The target was a DUF1801 domain-containing protein from Mycoplasmatota.

Target sequence: MSYSSIADYRLTLTEEQIWWFDHVRDYVLQKYPTLSFTLSYQRPMFKIKPKLFLMLGGGKNHFSIYTTDFDYVNTWKEKKIPGLKFGKSAVLFPLNKKEMITLAYQMCDEVIYRAN

Starting minibinder: MEELPLEEVYTLPEVEDAVEFLIEIMRENGVSEKKVEKYAKSLRKIVKDGRKLGFDDDDIKTDLMVLVFYVVMENEEENQ

Folding the sequences together gives this model.
């Protein structure tokens, strides 16, 4: 019923979702190779500190990055970047706007930087 | 060392029942009733706002779970 690994999770993704997932995964692992990257709560997760993570997800038309740094998410919400949507813990990137991948990299970098 | 409280809830019920389910998770993990009442309002707001924005149910459920994870973890630090 549930996924047993990140590889199994990835098998459920569409081609557009895989593009976003792979690009974020590769960027973060290459730049921060010591981060734990595991399947937690049925989602791929970079564990940064006991209470701080970056968790990857997505839906029909978006790729999502979740974090417990709620203040950081609020700062992005205030930027009002066209095309992005925001939850309490999440920034949702439209799958069809691949140029926004650099904003996803920026979010990952800044959450990790703020942990230090 | 190990963050077990929310590992057990990797499959949440549907959104209609997810808030009450997560309220019970907070109680089972020792979160005070005062904090439970406070964060229950936040959980209901996540659902309301997510529905308004057209989020699918999986996004809403994930957002709820992340908040409860944080609340449980914060509570554990306060009790150390």
């Amino acid at each position: 019923m549930s996924y047993s690994s990140i590889a199994d999770y990835r098998l459920t993704l569409t081609e557009e979702q895989i593009w976003w997932f792979d690009h974020v995964r590769d960027y973060v692992l290459q730049k921060y190779p010591t981060l734990s990257f595991t399947l937690s709560y049925q989602r791929p997760m970079f564990k940064i500190k006991p209470k701080l993570f970056l968790m990857l997800g997505g839906g029909k038309n978006h790729f999502s990055i979740y974090t417990t740094d709620f203040d950081y998410v609020n700062t992005w919400k205030e930027k009002k970047i066209p095309g992005l949507k925001f939850g309490k813990s999440a920034v949702l990137f439209p799958l069809n706007k691949k140029e926004m991948i650099t904003l996803a990299y920026q979010m990952c970098d800044e959450v990790i930087y703020r942990a230090n | 060392m190990e963050e077990l409280p929310l590992e057990e809830v990797y499959t949440l019920p549907e959104v209609e029942d997810a808030v009450e389910f997560l309220i019970e998770i907070m109680r089972e993990n020792g979160v005070s009733e005062k904090k439970v009442e406070k964060y229950a309002k936040s959980l209901r707001k996540i659902v309301k706002d997510g529905r308004k924005l057209g989020f699918d149910d999986d996004d809403i459920k994930t957002d709820l779970m992340v908040l409860v994870f944080y609340v449980v973890m914060e509570n554990e630090e306060e009790n150390q």

The structures and binding effects that follow are plausible, but all were computed and none measured.

## Variant 1

We begin in the binder's fourth helix, where Met73Glu and Glu77Tyr together scored below the starting design. Met73 had rested against the target's Pro50 and Lys51, while Glu73 reached only the lysine. Tyr77 still touched Lys51 but could not replace the old salt bridge, so the pair probably gave up both nonpolar contact and charge pairing.

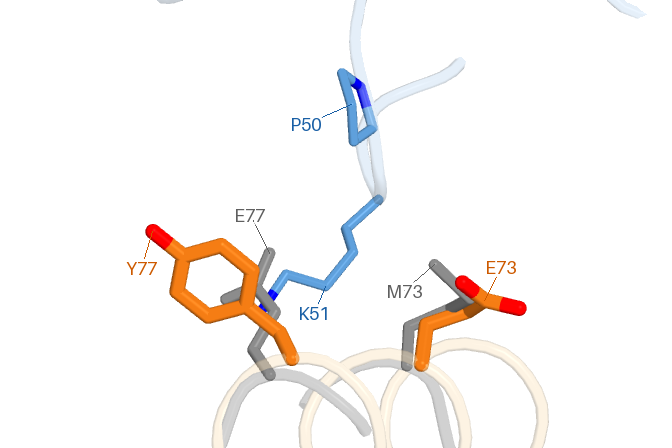
Met73Glu and Glu77Tyr beside the target's Pro50 and Lys51, with old side chains gray, new ones orange and target residues blue. Only one of the repeated predictions is pictured each time, with dashes for its possible hydrogen bonds; the text follows the consensus of the predictions, so the two can differ.

## Variant 2

Asp56Asn, Thr62Trp and Asp63His were strongly disfavored by the calculation, which could no longer place the binder reliably. Asp56, in a loop, had only grazed the target. In the fourth helix, Thr62 had hydrogen-bonded to the target's Arg43, and Asp63 to Ser89 and the backbone of Lys88 and Ser89. Carboxylates suit backbone amides, making the loss of Asp63 a reasonable suspect.

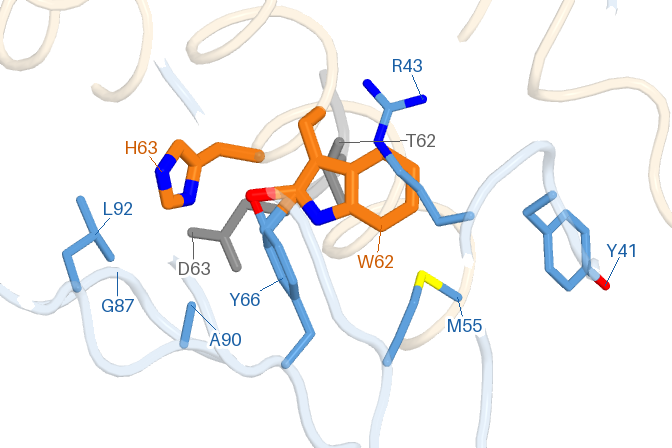
Asp63His and Thr62Trp near the target's Arg43, Met55, Tyr66 and Gly87.

## Variant 3

With Ile46Thr and Thr62Trp, the ranking hardly moved. The smaller Thr46, in the third helix, nearly lost touch with the target's Lys88. Trp62 traded the hydrogen bond for packing against the target's Arg43 and Met55, and stayed on Tyr66. Tryptophan could apparently fit here, so it was unlikely to explain the previous result alone.

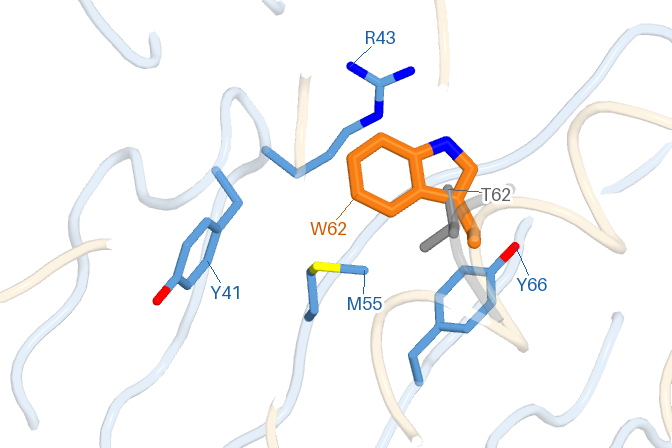
Thr62Trp among the target's Tyr41, Arg43, Met55 and Tyr66.

## Variant 4

Thr62Phe, Asp63Ile and Val66Asp ranked far lower than the running best, still the starting design. No dependable binding arrangement emerged. Isoleucine could not make Asp63's side-chain hydrogen bonds, and Asp66 put a charge where valine had nestled among the target's Phe53, Tyr66, Thr68, Phe70 and Ser89. Either could have been costly.

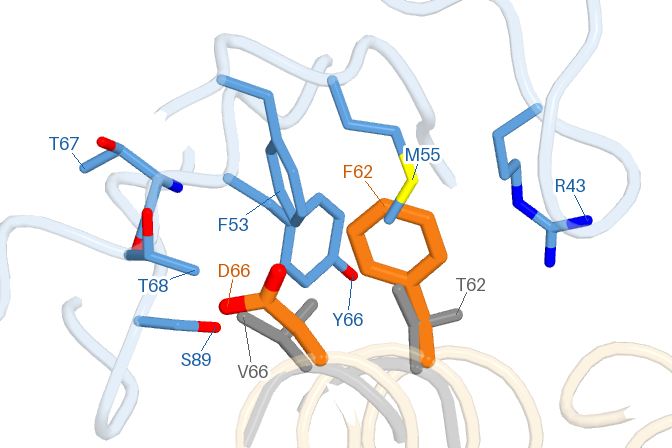
Val66Asp and Thr62Phe, laid onto the earlier design's pose, near the target's Arg43, Phe53, Tyr66 and Thr68.

## Variant 5

The predicted effect of Glu7Arg and Asp63Lys was strongly negative, and the binder's placement was again uncertain. Glu7, in the first helix, had lain against the target's Tyr41. Lys63 brought a long, positive side chain to the target's Lys88–Ser89 loop, which seemed to call for a compact hydrogen-bond acceptor.

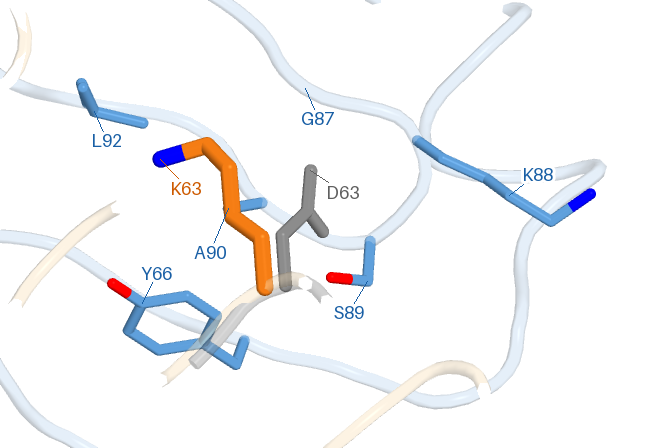
Asp63Lys beside the target's Gly87, Lys88 and Ser89.

## Variant 6

Lys38Glu, Ile46Phe and Phe69Glu scored far below the running best. Binder position 38 had no lasting target contact either way, and Phe46 still met the target's Lys88. Phe69, in the fourth helix, had spanned the target's Tyr41, Lys51, Phe53 and Thr68, whereas Glu69 kept only Tyr41. Its new hydrogen bond there was probably poor compensation for an aromatic ring.

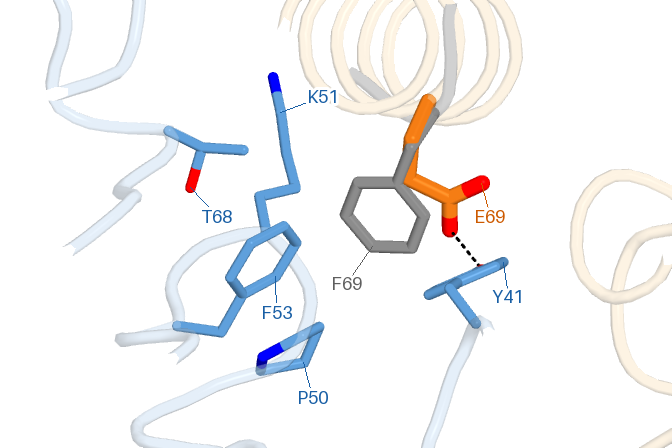
Phe69Glu with the target's Tyr41, Lys51, Phe53 and Thr68.

## Variant 7

The calculation neither favored nor disfavored Tyr10Arg with Asp58Trp. In the first helix, Arg10 gave up the tyrosine's contacts with the target's Tyr41 and Gln42. In the fourth, Trp58 replaced a salt bridge to the target's Arg43 with packing against it. Aromatic rings pair well with arginine, which may have offset the losses.

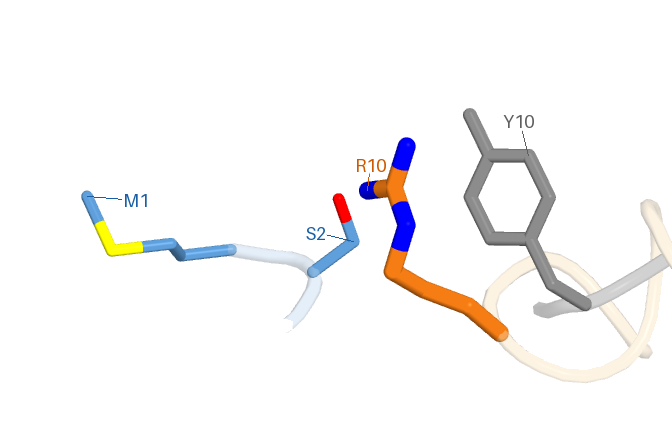
Tyr10Arg near the target's Met1 and Ser2, with the old binder laid onto the new pose.

## Variant 8

Asp59Trp and Tyr70Gln ranked much lower, leaving no trustworthy model of the complex. Both sat in the fourth helix. Asp59 had hydrogen-bonded to the target's His62 and Tyr66, and Tyr70 had covered the target's Thr68 and Phe70. Crowding a polar site, removing an aromatic contact, or both might have been responsible.

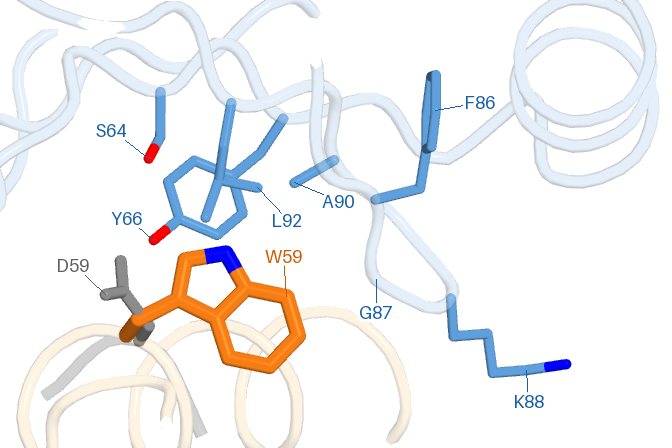
Asp59Trp near the target's Ser64, Tyr66 and Phe86.

## Variant 9

For Tyr10Gln and Tyr70Pro, the predicted effect was negative. Gln10 kept the target's Gln42 but lost Tyr41. Pro70 still touched the target's Thr68 and Phe70, yet proline offers less surface and tends to distort helices. Since an earlier variant had tolerated losing Tyr10, proline seemed the likelier cause.

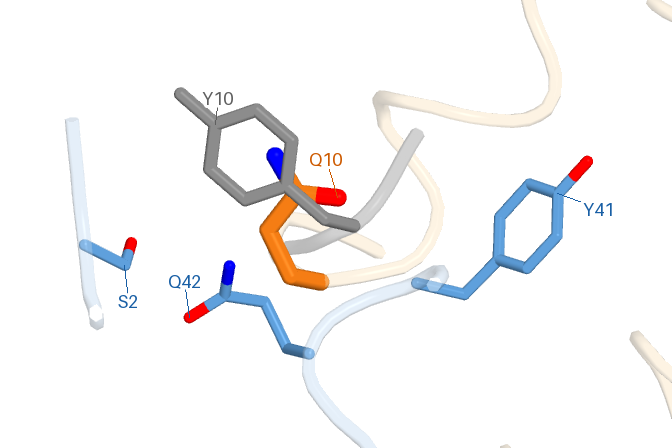
Tyr10Gln with the target's Ser2, Tyr41 and Gln42.

## Variant 10

Glu7Gly and Leu64Met scored above the starting design and became the running best. Gly7 merely brushed the target's Tyr41, against which the glutamate had packed. Position 64, in the binder's fourth helix, had no persistent target contact before or after. These contacts did not explain the gain.

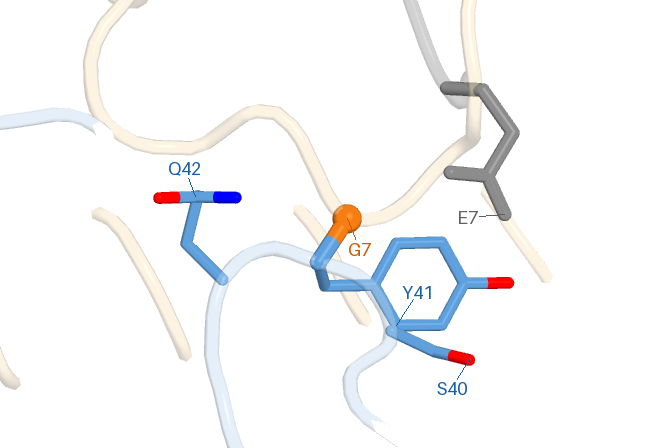
Glu7Gly near the target's Ser40, Tyr41 and Gln42, with the old binder laid onto the new pose.

## Variant 11

Thr11Ser, Val15Ile and Leu53Ala ranked higher than the running best and were carried forward too. Binder positions 11 and 15, in the first and second helices, stayed off the interface. Ala53, in the third, kept the hydrogen bond to the target's Lys85, a backbone interaction that needed no leucine.

Elsewhere, the binder's Glu3 gained contact with the target's Tyr41, and Asp56 with Gly59, while hydrogen bonds to the target's His62 and Arg43 disappeared. A small change in seating may have helped, but no single substitution could be credited.

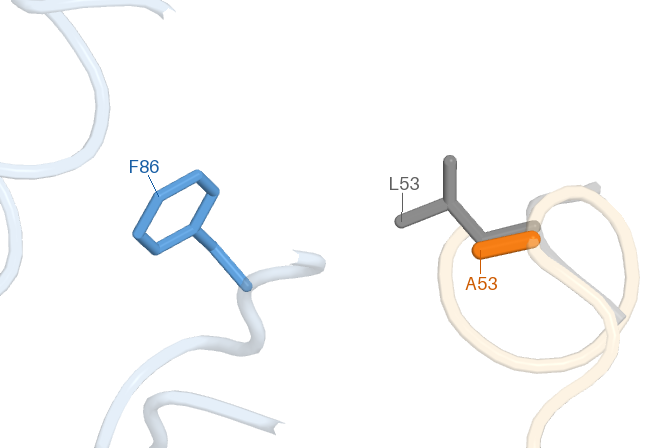
Leu53Ala beside the target's Phe86.

## Variant 12

Leu4Gln with Ile46Met was heavily disfavored by the calculation. Leu4, in the binder's opening loop, had only skimmed the target's Tyr41, and Gln4 lost even that. Met46 still lay on the target's Lys88. The binder's Glu3, Tyr10 and Phe55 lost packing with the target's Tyr41, Arg43 and Gly87, respectively, suggesting a wider shift, though the local changes hardly accounted for so large a drop.

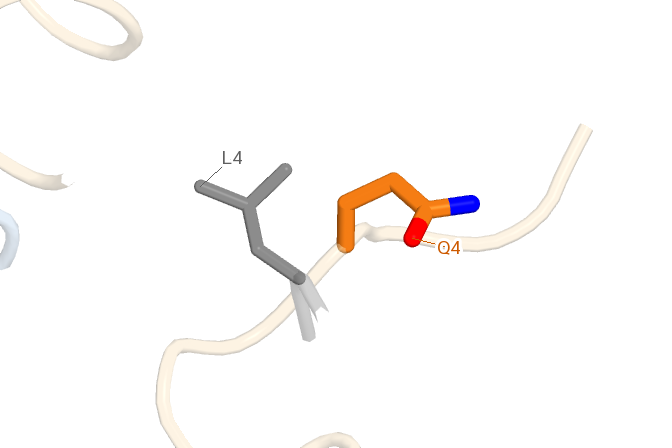
Leu4Gln, with the old binder laid onto the new pose and no target residue close enough to draw.

## Variant 13

Glu3Gln, Phe69Arg and Tyr70Phe had a strongly negative predicted effect. Gln3 lost the glutamate's contacts with the target's Tyr41, including a hydrogen bond to its backbone. The binder's new Phe70 kept the tyrosine's partners and added Lys51. Arg69 reached the target's Ser40 and Met45 and retained Tyr41 and Phe53, but left Lys51 and Thr68. As with glutamate, a charge probably suited this largely aromatic site poorly.

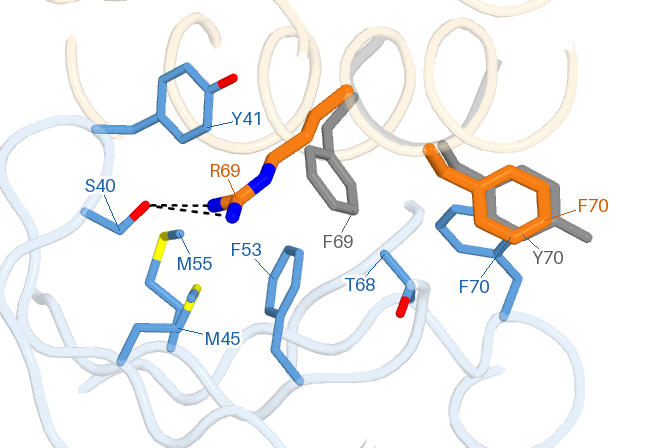
Phe69Arg and Tyr70Phe among the target's Ser40, Tyr41, Met45, Phe53, Thr68 and Phe70.

## Variant 14

Tyr10Phe, Asp56Glu and Glu77Arg scored about level with the running best. Phe10 preserved packing on the target's Gln42 and Arg43, and Glu56 preserved the hydrogen bond to the target's Lys60 backbone. Arg77 replaced the salt bridge to the target's Lys51 with a nearby like charge. That bridge was apparently dispensable, perhaps because the binder's Glu74 now also paired with the lysine.

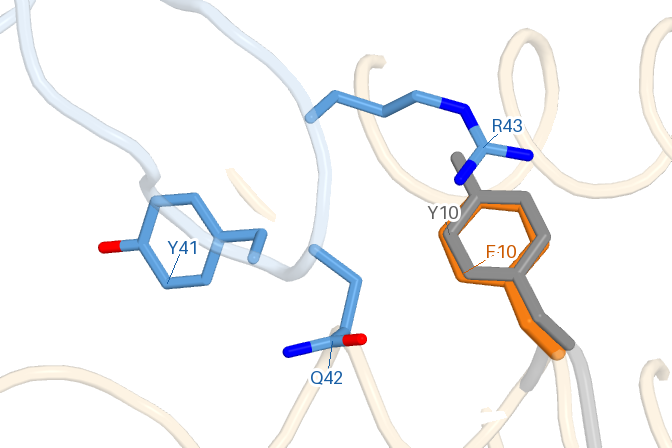
Tyr10Phe beside the target's Tyr41, Gln42 and Arg43.

## Variant 15

Glu3Tyr, Leu67Ile and Glu74Lys had an essentially neutral predicted effect. Tyr3 lost the hydrogen bond to the target's Tyr41, but the binder's Glu2 took it up. In the fourth helix, Ile67 stayed on the target's Phe70 and also reached Lys88, while Lys74 gave up the salt bridge to Lys51. Gains and losses may have cancelled.

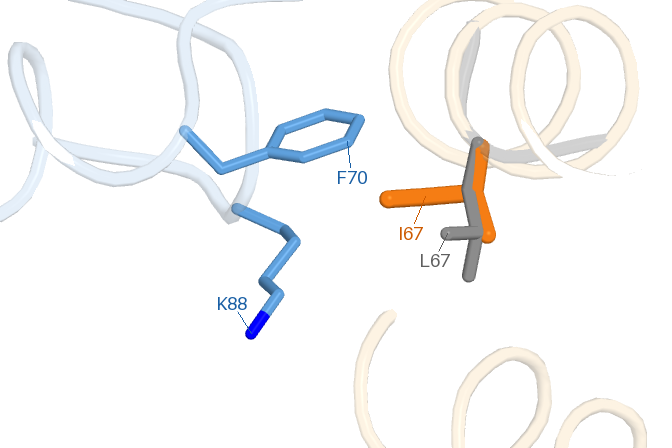
Leu67Ile with the target's Phe70 and Lys88.

## Variant 16

Tyr10Leu and Thr62Ile ranked alongside the running best. Leu10 made only glancing contact with the target's Gln42 and Arg43, where the tyrosine had packed. Ile62 kept the target's Tyr66 and added Arg43. Like tryptophan earlier, it suggested that this position could accept nonpolar bulk without a clear benefit.

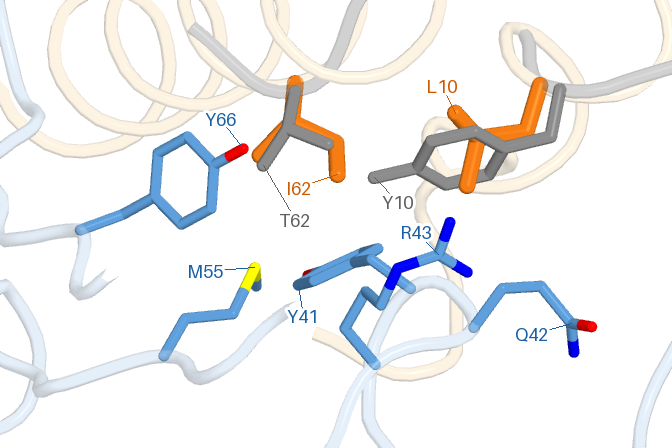
Thr62Ile and Tyr10Leu near the target's Tyr41, Gln42, Arg43, Met55 and Tyr66.

## Variant 17

Leu4Phe, Asp58Asn and Glu74Ile left the ranking much as it was. Phe4, like the leucine, scarcely reached the target's Tyr41. Asn58 lost the salt bridge to the target's Arg43, and Ile74 lost the one to Lys51 while still touching it. Neither charge pair seemed essential, although the binder's Glu2 gained contacts with Tyr41 that may have compensated.

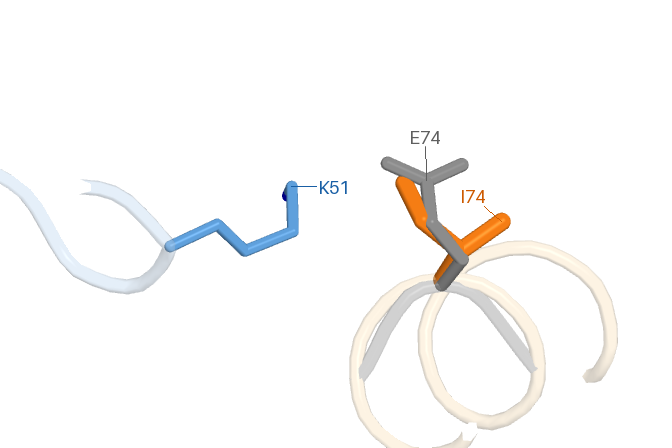
Glu74Ile beside the target's Lys51.

## The final design and what the target wants

The overall best was variant 11, carrying Glu7Gly, Thr11Ser, Val15Ile, Leu53Ala and Leu64Met. It ranked far higher than the start, with a confidently predicted interface.

Final sequence: MEELPLGEVYSLPEIEDAVEFLIEIMRENGVSEKKVEKYAKSLRKIVKDGRKAGFDDDDIKTDMMVLVFYVVMENEEENQ

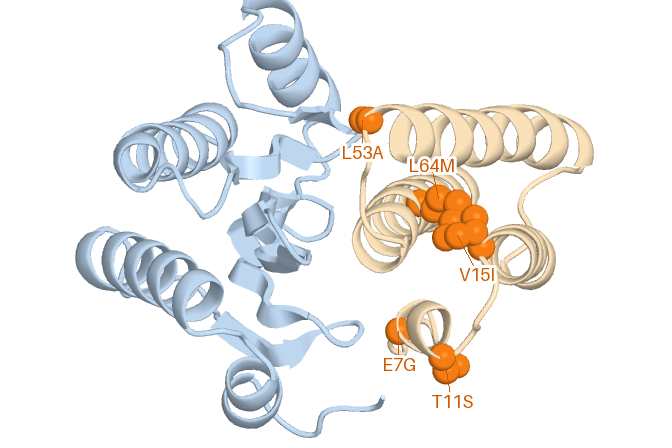
The whole final complex, with the target pale blue, the binder pale orange and the side chains that differ from the start as orange spheres.

The predictions favored keeping the core of the binder's fourth helix, although substitutions always came in groups, so each position's role remains an inference. That meant aspartate at 63 for the target's Lys88–Ser89 loop, and aspartate at 59 for its Ser64 and Tyr66. It also meant nonpolar Val66 and aromatic Phe69 and Tyr70 over the target's Tyr41, Phe53, Thr68 and Phe70. The binder's Phe55, Met65 and Ala53 backbone added further contacts, though the first two were never varied.

Binder positions 10, 58, 62, 74 and 77 were more forgiving, and no single salt bridge appeared indispensable. The gains came from substitutions with little or no side-chain contact with the target, so such positions deserve attention too. What the predictions argued against was replacing Asp63, adding bulk at 59, placing a charge at 66 or 69, or swapping the aromatic ring at 70 for glutamine or proline.